Redesigning one helix of a minibinder against a putative restriction endonuclease domain

The target is a putative restriction endonuclease domain-containing protein from a bacterium, and the binder is a minibinder of 77 residues.

Target sequence: MKTNTKKIWTYKDFLEGKLKEWEEIVNGKRVKKMSAYERHGALITEIVLNLYPITKKFKILVGEVGIKISNLTIRAADIVIIKKEFYRAKREAIDYEIELVIEIEEGQLKKRYINKKIEDYLKFGIKRQIWIFLDKEEIWDIDNLGNKKVLSFNDEIDIFGVRLKIKNLL

Starting binder sequence: NKAAAEAKKARLTREFKKKMKKLNRELRKAQRKLAKAKPGSDASILAKDKIYFPNQGFRYYKKRYRILMKQAAEAGQ

Computed backbone of the complex, before any changes:
């Protein structure tokens, strides 16, 4: 009998508020997220401010938004964009259609972990993923079939009619 | 052209079969673990979730394969 990692953490634990604010559940285990670096937080803000025009049709969610991949896997995302009609305003994770996830990375995570998270999002049915690697100054734009377009920070990204250039937001 | 489309379809089929084999192995492994697990135990909870994941993967990769094969066939006409 050991206490350190023996408990299986589930969506029920998430709903009951038993996780710390900076935690995911992955395969029944708590996974701690680091505090954000200055430029990570700043970029989230700049992206959201520029995306204001889409808020007529979409809800923009930030702050390590929970996505229920399975009963034992709850991923946290930096920015999540959903259609307004799916928003429920409840103490829960998202278990319905997501239009876009934007993830901002500083290079702390191993490529294997990132690729697994991408696959989880694809199997969940997320329609588009944008991964911004600040350490590499590189962008991955991934559609719902897993086709990846690799872009630089000088390339424009079209998000529901809003064109962004990450270089201009740093 | 027709030859390039057929080559792409063959590649997609090989990749799909490989992914299906991997998911089936994961599913069978999870099913064996569930059969050995005490009902309600941590092992049972883990095994049930690992059965859920391959089934989610089956649905996604089958849909993906169908779409990509249709696109490849249309490009060859």
């Amino acid at each position: 009998m050991k206490t350190n990692t023996k408990k299986i953490w589930t969506y029920k634990d998430f709903l009951e508020g038993k996780l710390k604010e900076w935690e995911e559940i992955v395969n029944g285990k708590r996974v701690k997220k680091m505090s954000a670096y200055e430029r990570h937080g700043a970029l989230i803000t700049e992206i959201v401010l520029n995306l204001y025009p889409i808020t007529k049709k979409f809800k923009i969610l930030v702050g390590e938004v929970g996505i229920k991949i399975s009963n034992l896997t709850i991923r946290a995302a930096d920015i999540v964009i959903i259609k307004k009609e799916f928003y429920r305003a409840k103490r829960e994770a998202i278990d319905y259609e997501i239009e876009l996830v934007i993830e901002i990375e500083e290079g702390q995570l191993k490529k294997r972990y990132i690729n697994k998270k991408i696959e989880d999002y694809l199997k969940f049915g997320i329609k588009r993923q944008i991964w911004i690697f600040l350490d590499k100054e590189e962008i991955w734009d991934i559609d719902n079939l897993g086709n990846k377009k690799v872009l630089s920070f000088n390339d424009e990204i079209d998000i529901f009619g809003v064109r962004l250039k990450i270089k201009n937001l740093l | 052209n027709k030859a390039a489309a057929e080559a792409k379809k063959a590649r997609l089929t090989r990749e799909f079969k490989k992914k299906m084999k991997k998911l089936n192995r994961e599913l069978r492994k999870a099913q064996r673990k569930l059969a050995k697990a005490k009902p309600g135990s941590d092992a049972s909870i883990l095994a049930k979730d690992k059965i859920y994941f391959p089934n989610q993967g089956f649905r996604y990769y089958k849909k993906r394969y169908r779409i990509l094969m249709k696109q490849a066939a249309e490009a060859g006409q």

Every structure and every outcome described here is computed, so a change in binding means a predicted change, not one observed in an experiment.

The first trial makes three edits in the binder's second helix: Y52->L, Y60->I and R64->K. The modelled interface deteriorates badly, and the starting design remains the working design. Before the edits, the binder's Y52 packs against the target's S70, Y60 lies against L122 and K123 while its side chain hydrogen-bonds to the backbone of N144, and R64 both packs on L145 and hydrogen-bonds to its backbone. With all three replaced, the model no longer places the binder with confidence. Isoleucine cannot hydrogen-bond through its side chain as tyrosine does, which may contribute, but the three edits cannot be separated.

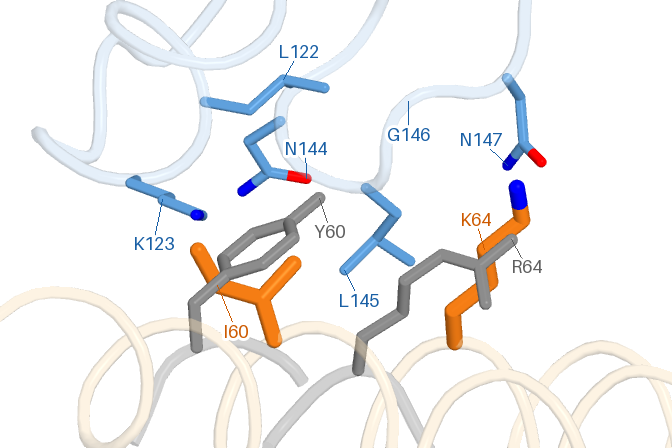
Y60->I and R64->K in the binder, with the old side chains gray, the new ones orange and the target's residues, including L122, K123, N144 and L145, blue. Throughout, dashed lines are the polar contacts of just the one model drawn; a bond that most other predictions lack is treated as absent in the text.

The second trial makes a single edit, F53->M, also in helix 2. It gives a better predicted binder, and M53 is carried forward. The phenylalanine touches the target's I69 and S70; the methionine keeps only I69. Further along the helix, however, the binder's L68 now packs on the target's L145. One inference is that methionine, apolar like phenylalanine but slimmer and more flexible, fits more easily beside I69.

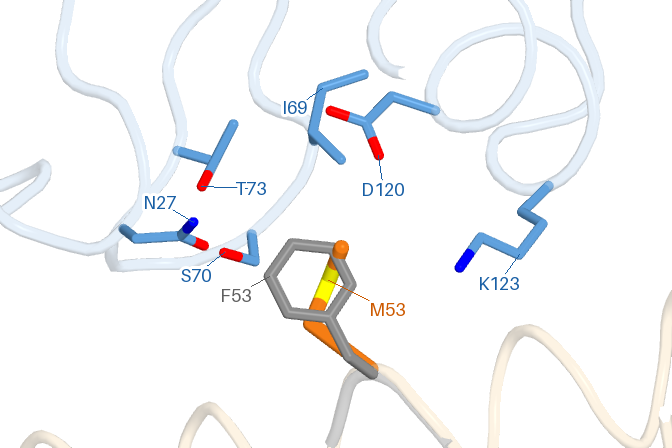
F53->M in the binder, beside the target's I69, S70 and T73.

The third trial combines D42->S, D49->P and G57->V, all in helix 2. Predicted affinity is far lower, so the working design stays as it was. In that design, the binder's D42 packs on the target's I8, D49 hydrogen-bonds to S70 and rests on L72, and G57 sits only loosely near K123. The edited binder has no reliable modelled position on the target. Proline fits poorly inside a helix, so D49->P is a plausible contributor, though nothing here isolates it.

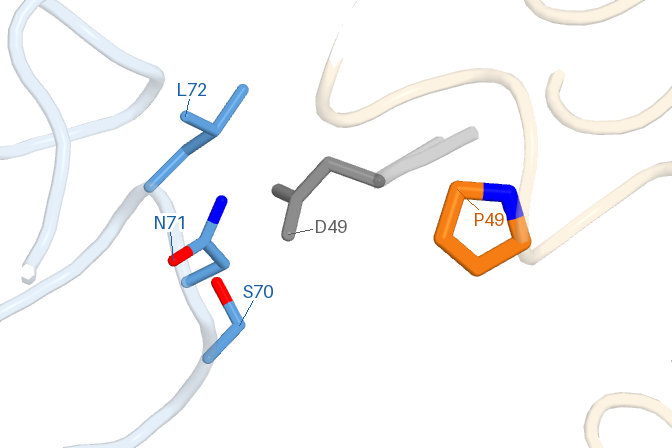
D49->P in the binder, laid onto the earlier design's pose, near the target's S70, N71 and L72.

The fourth trial places two arginines in helix 2: L46->R and M53->R. The modelled interface improves, and both edits join the working design. The binder's L46 has only slight contact with the target's N27 and L72, whereas R46 packs on I8. At position 53, the methionine's packing on I69 gives way to an arginine that packs on S70, hydrogen-bonds to T73 and forms a salt bridge with D120. The binder's D49 also gains a hydrogen bond to the backbone of N71. The pairing of opposite charges between R53 and D120 probably helps, but the two edits share the credit.

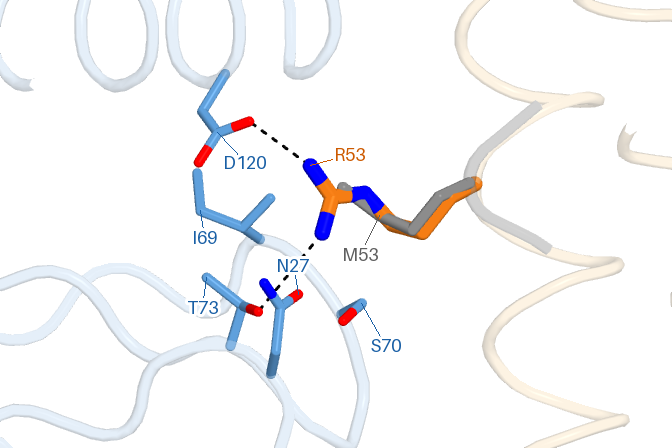
M53->R in the binder, with the target's S70, T73 and D120 nearby.

The fifth trial tests A43->T, R53->E and Q56->M in helix 2. The result is a poorer predicted binder, and none of the three edits is kept. Position 43 has no lasting contact with the target before or after. The binder's R53 gives up its salt bridge and hydrogen bond, and E53 is left with only loose contacts, among them the target's S70, T73 and K116. Q56 exchanges a side-chain hydrogen bond to the backbone of I69 for packing on K123. A likely factor is the reversed charge at 53, since glutamate cannot form a salt bridge with the acidic D120.

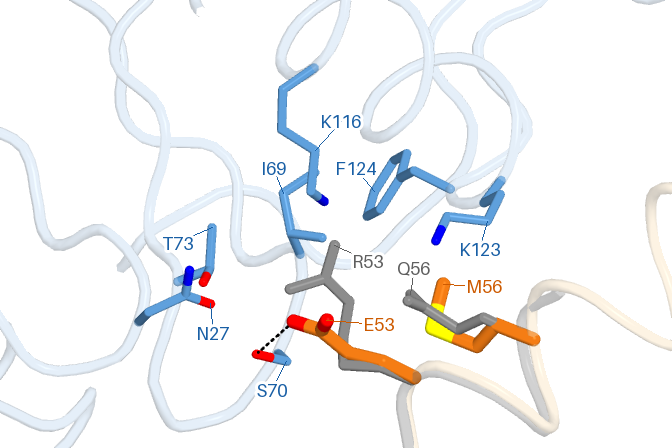
R53->E and Q56->M in the binder, among the target's I69, S70, T73, K116 and K123.

The sixth trial pairs R64->H with L68->W, near the end of helix 2. Predicted affinity falls sharply, and the working design is unchanged. Both new side chains still pack on the target's L145, as the old ones do, but H64 lacks the hydrogen bond that R64 makes to the backbone of L145. That loss may matter, because histidine is shorter than arginine and reaches less far. The bulkier tryptophan could also be at fault, and the trial does not tell them apart.

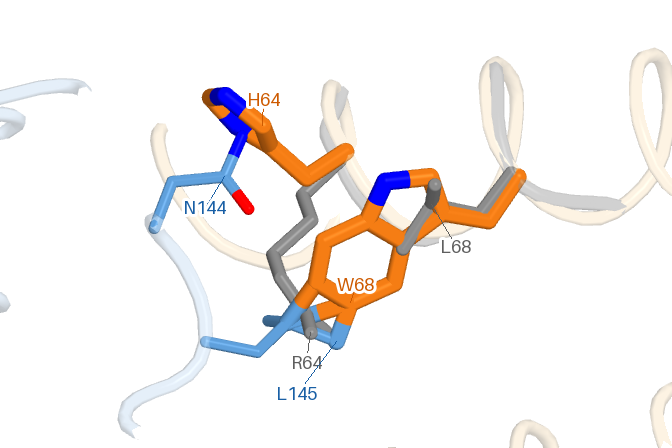
R64->H and L68->W in the binder, with the old binder laid onto the new pose, around the target's N144 and L145.

The seventh trial changes both arginines: R46->K and R53->A. It yields a much poorer predicted binder, so R46 and R53 remain. K46 packs on the target's I8, as R46 does, and adds L72. A53 makes no lasting contact, so the hydrogen bond to T73 and the salt bridge with D120 both vanish. Elsewhere, the binder's Y60 gains packing on L145 and a hydrogen bond to the backbone of G146, while Y61 no longer packs on K123. Because position 46 keeps its contact, the short, uncharged alanine looks the likelier source of the harm.

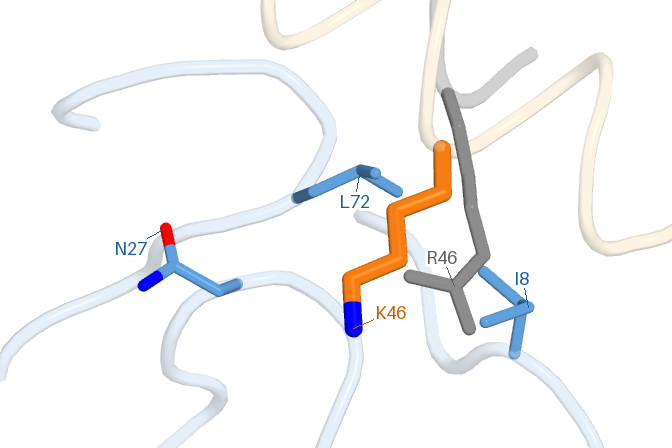
R46->K in the binder, beside the target's I8, N27 and L72.

The eighth trial makes one edit, R53->Q. The modelled interface deteriorates, and arginine is retained. Glutamine comes only loosely near the target's N27 and S70, and makes neither the hydrogen bond to T73 nor the salt bridge with D120. With no other edit present, the drop belongs to this substitution. Glutamine is polar and fairly long but carries no charge, so it cannot replace the ionic contact.

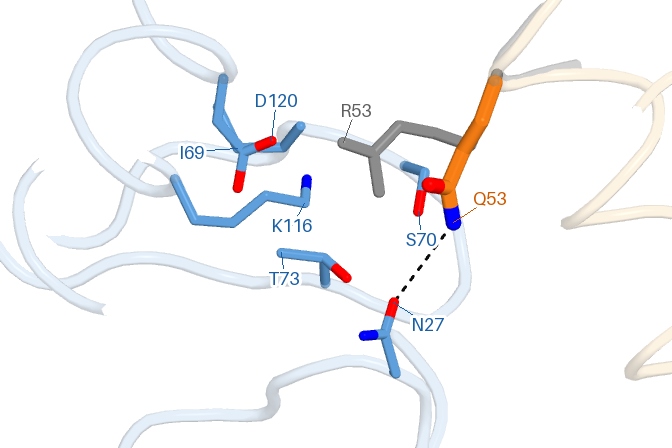
R53->Q in the binder, facing the target's S70, T73 and D120.

The ninth trial makes one edit, Y52->F. Predicted affinity is essentially unchanged, and the working design keeps its tyrosine. Both side chains pack on the target's S70. The two residues differ only by a hydroxyl group, so the aromatic ring appears to supply most of what this position offers.

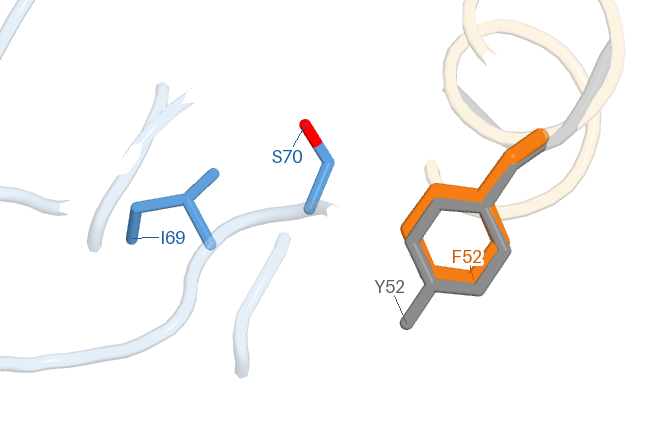
Y52->F in the binder, against the target's I69 and S70.

The tenth trial joins K19->L in the binder's first helix to D42->Q and Y61->F in the second. The outcome is a far poorer predicted binder, and all three edits are dropped. The whole binder shifts on the target. L19 sits loosely by L145 instead of E119, Q42 still packs on I8, and F61 moves from E119 and K123 to L122 and L145. In the new pose, the binder's K22 forms a salt bridge with E119, but R53 loses its hydrogen bond to T73 and Y60 its packing on L122 and K123. The binder's E26 also comes close to E119, where two negative charges should repel. With so much moving at once, no single edit can be blamed.

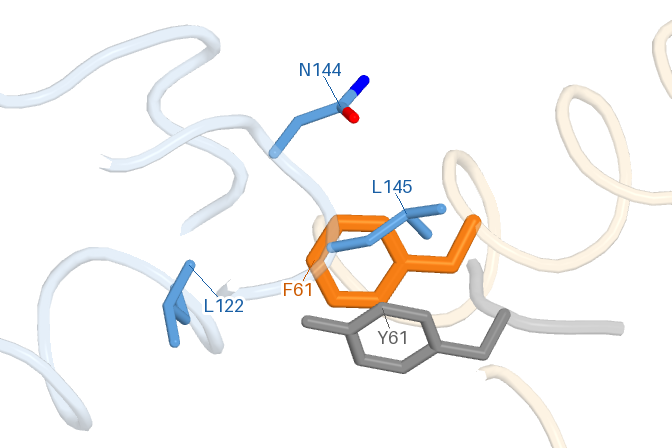
Y61->F in the binder, with the old binder laid onto the new pose, near the target's L122, N144 and L145.

The eleventh trial replaces two polar residues with apolar ones: R53->M and Q56->L. The modelled interface comes out about level, so the working design stands. M53 packs on the target's I69 in place of R53's contacts with S70, T73 and D120. L56 packs on K123 but no longer hydrogen-bonds to the backbone of I69, a bond that the binder's Y52 now makes instead. It seems that apolar packing can offset the lost polar contacts here, at least when both edits are present.

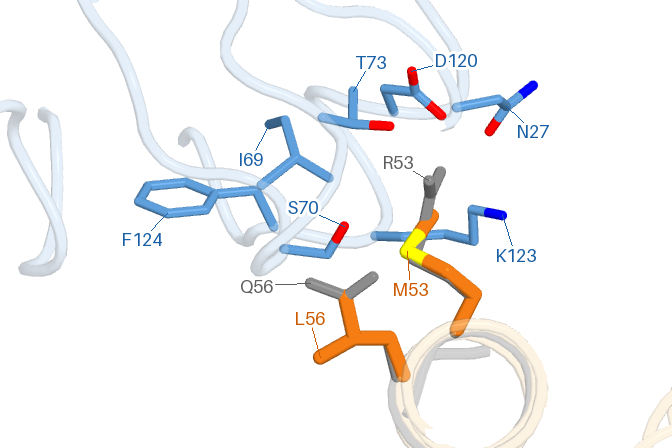
R53->M and Q56->L in the binder, among the target's I69, S70, D120 and K123.

The twelfth trial combines R46->W, D49->S and R64->P. Predicted affinity is far lower, and the working design is untouched. There, R46 packs on the target's I8, D49 hydrogen-bonds to S70 and to the backbone of N71 and L72, and R64 holds L145 by packing and by a hydrogen bond to its backbone. The model cannot settle on a position for the edited binder. Serine's shorter, uncharged side chain and a proline within the helix are both plausible causes.

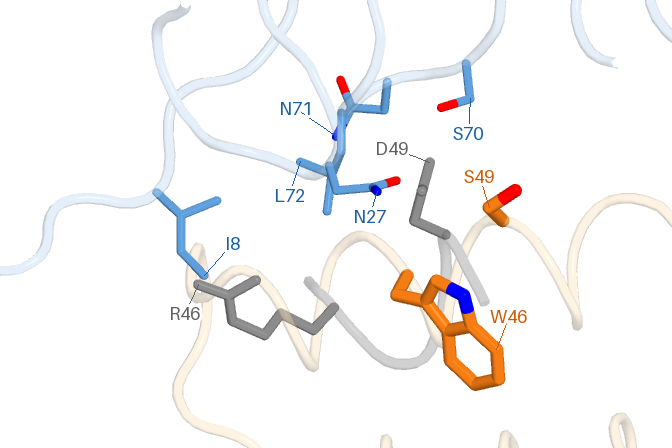
R46->W and D49->S in the binder, laid onto the earlier design's pose, near the target's I8, S70, N71 and L72.

The thirteenth trial makes one edit, D49->N. It produces a far poorer predicted binder, and aspartate stays. The binder's D49 hydrogen-bonds to the target's S70 and to the backbone of N71 and L72, and also packs on L72. With asparagine, the binder's placement becomes uncertain. The two side chains are nearly the same size, so the negative charge itself seems to matter.

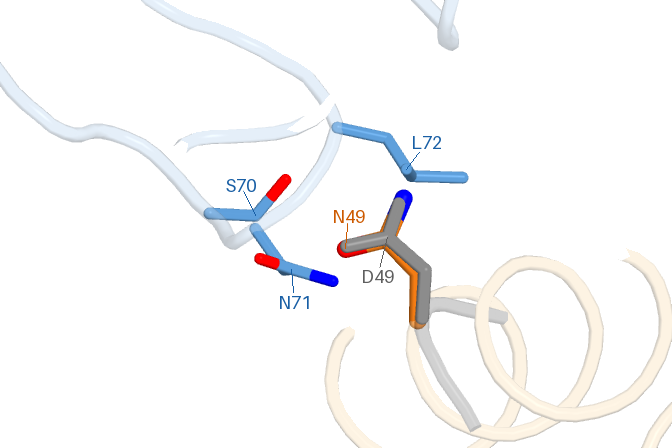
D49->N in the binder, laid onto the earlier design's pose, by the target's S70, N71 and L72.

The fourteenth trial pairs D49->F with I67->T. The modelled interface deteriorates severely, and neither edit is kept. Phenylalanine has no polar group to replace D49's hydrogen bonds to the target, while threonine is less greasy than the isoleucine that packs on the target's L145. Once more the binder has no dependable pose. The loss at 49 is the likelier cause, given the result with asparagine alone.

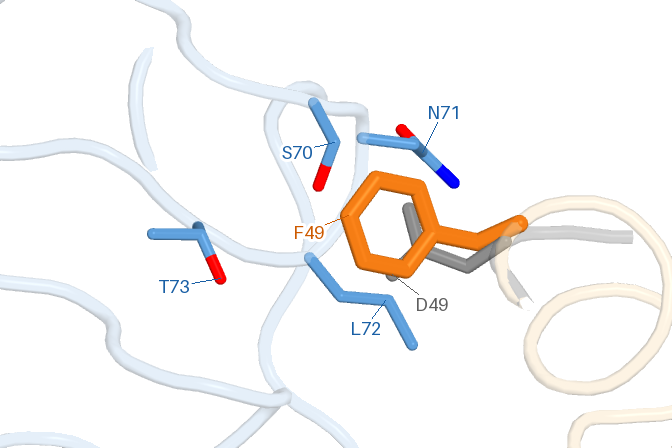
D49->F in the binder, laid onto the earlier design's pose, near the target's S70, N71, L72 and T73.

The fifteenth trial brings together K19->R, D42->Y and Q56->M. This is a far poorer predicted binder, and the working design holds. R19 has no lasting contact, whereas K19 is at least loosely near the target's E119. Y42 packs on K7 as well as I8, and M56 packs on K123 and F124 but gives up the hydrogen bond to the backbone of I69. The binder's Y60 also loses its hydrogen bond to the backbone of N144. These contacts do not clearly account for so large a drop.

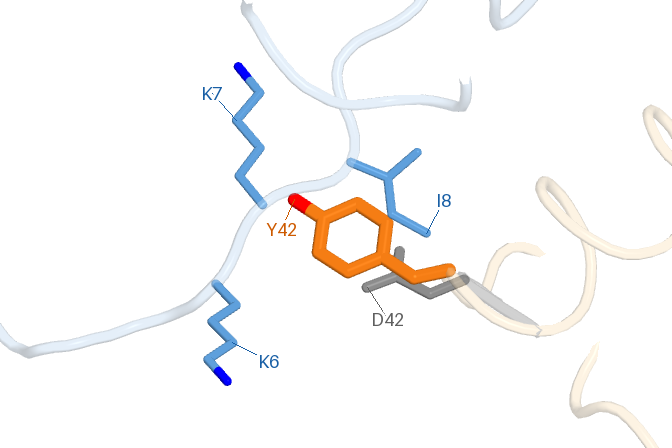
D42->Y in the binder, against the target's K6, K7 and I8.

The sixteenth trial makes one edit, R53->N. Predicted affinity is far lower, and R53 stays in place. The arginine's packing on the target's S70, its hydrogen bond to T73 and its salt bridge with D120 are all at stake, and with asparagine the model finds no trustworthy pose. Asparagine is both shorter than arginine and uncharged, so it probably can neither reach nor pair with D120.

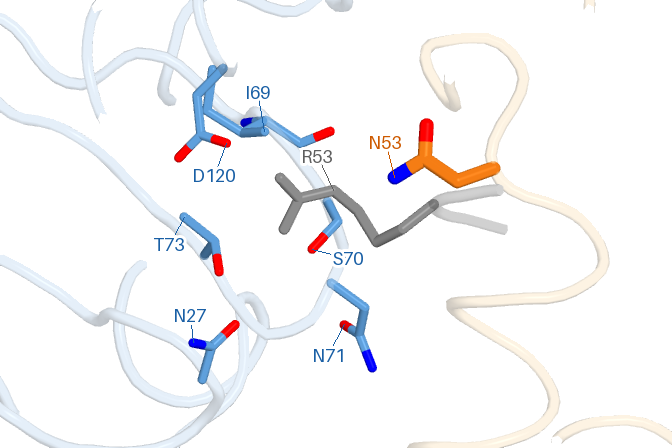
R53->N in the binder, laid onto the earlier design's pose, near the target's S70, T73 and D120.

The seventeenth trial combines Y52->F, P54->T and I67->V in helix 2. The modelled interface improves, and all three edits enter the working design. F52 packs on the target's S70 as Y52 does, position 54 has no lasting contact either way, and V67 still packs on L145. Elsewhere, the binder's R53 adds packing on I69 and Y60 adds packing on L145, while Y60 loses its hydrogen bond to the backbone of N144 and Y61 its hydrogen bond to E119. Since Y52->F alone changes little, the gain probably depends on the other two edits, but the contacts do not show which.

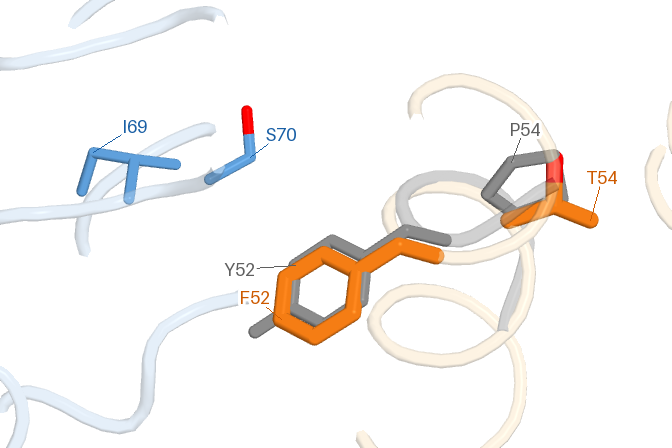
Y52->F and P54->T in the binder, near the target's I69 and S70.

The best design overall is this last one. It carries L46->R, Y52->F, F53->R, P54->T and I67->V, and is a far better predicted binder than the starting design.

Final binder sequence: NKAAAEAKKARLTREFKKKMKKLNRELRKAQRKLAKAKPGSDASIRAKDKIFRTNQGFRYYKKRYRVLMKQAAEAGQ

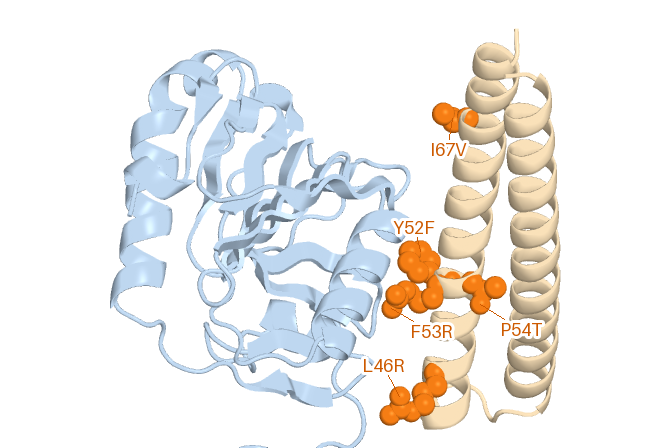
The whole final complex, with the target pale blue, the binder pale orange and the side chains that differ from the start shown as orange spheres.

For this target, the predictions favor a binder that lays one helix, here residues 42 to 68, across the strand residues I69 and S70, the neighboring N71 and L72, and the surface around D120, K123 and L145. The firmest lesson is at position 49: keep aspartate, because asparagine alone undoes the modelled pose, and proline, serine and phenylalanine fare no better in combination. Position 53 favors a long side chain that either pairs with the target's D120, as arginine does, or packs on I69, as methionine does. Glutamine and asparagine are predicted to be worse there on their own, and alanine and glutamate appear only in losing combinations.

Position 52 favors an aromatic ring on S70, with or without the hydroxyl. Position 67 favors an apolar side chain against L145, and valine serves at least as part of a winning set. At 64, arginine is the safe choice, since lysine, histidine and proline all appear in trials that fail badly, though always alongside other edits. Arginine at 46 belongs to a winning pair, but its own share is unknown. Position 56 tolerates leucine when methionine is at 53, while methionine at 56 appears only in losing sets. The aspartate at 42 is likewise best left alone, on evidence that is suggestive rather than isolated. Above all, the predictions advise against removing the charge at 49, shortening the side chain at 53, or placing proline in the middle of the contacting helix.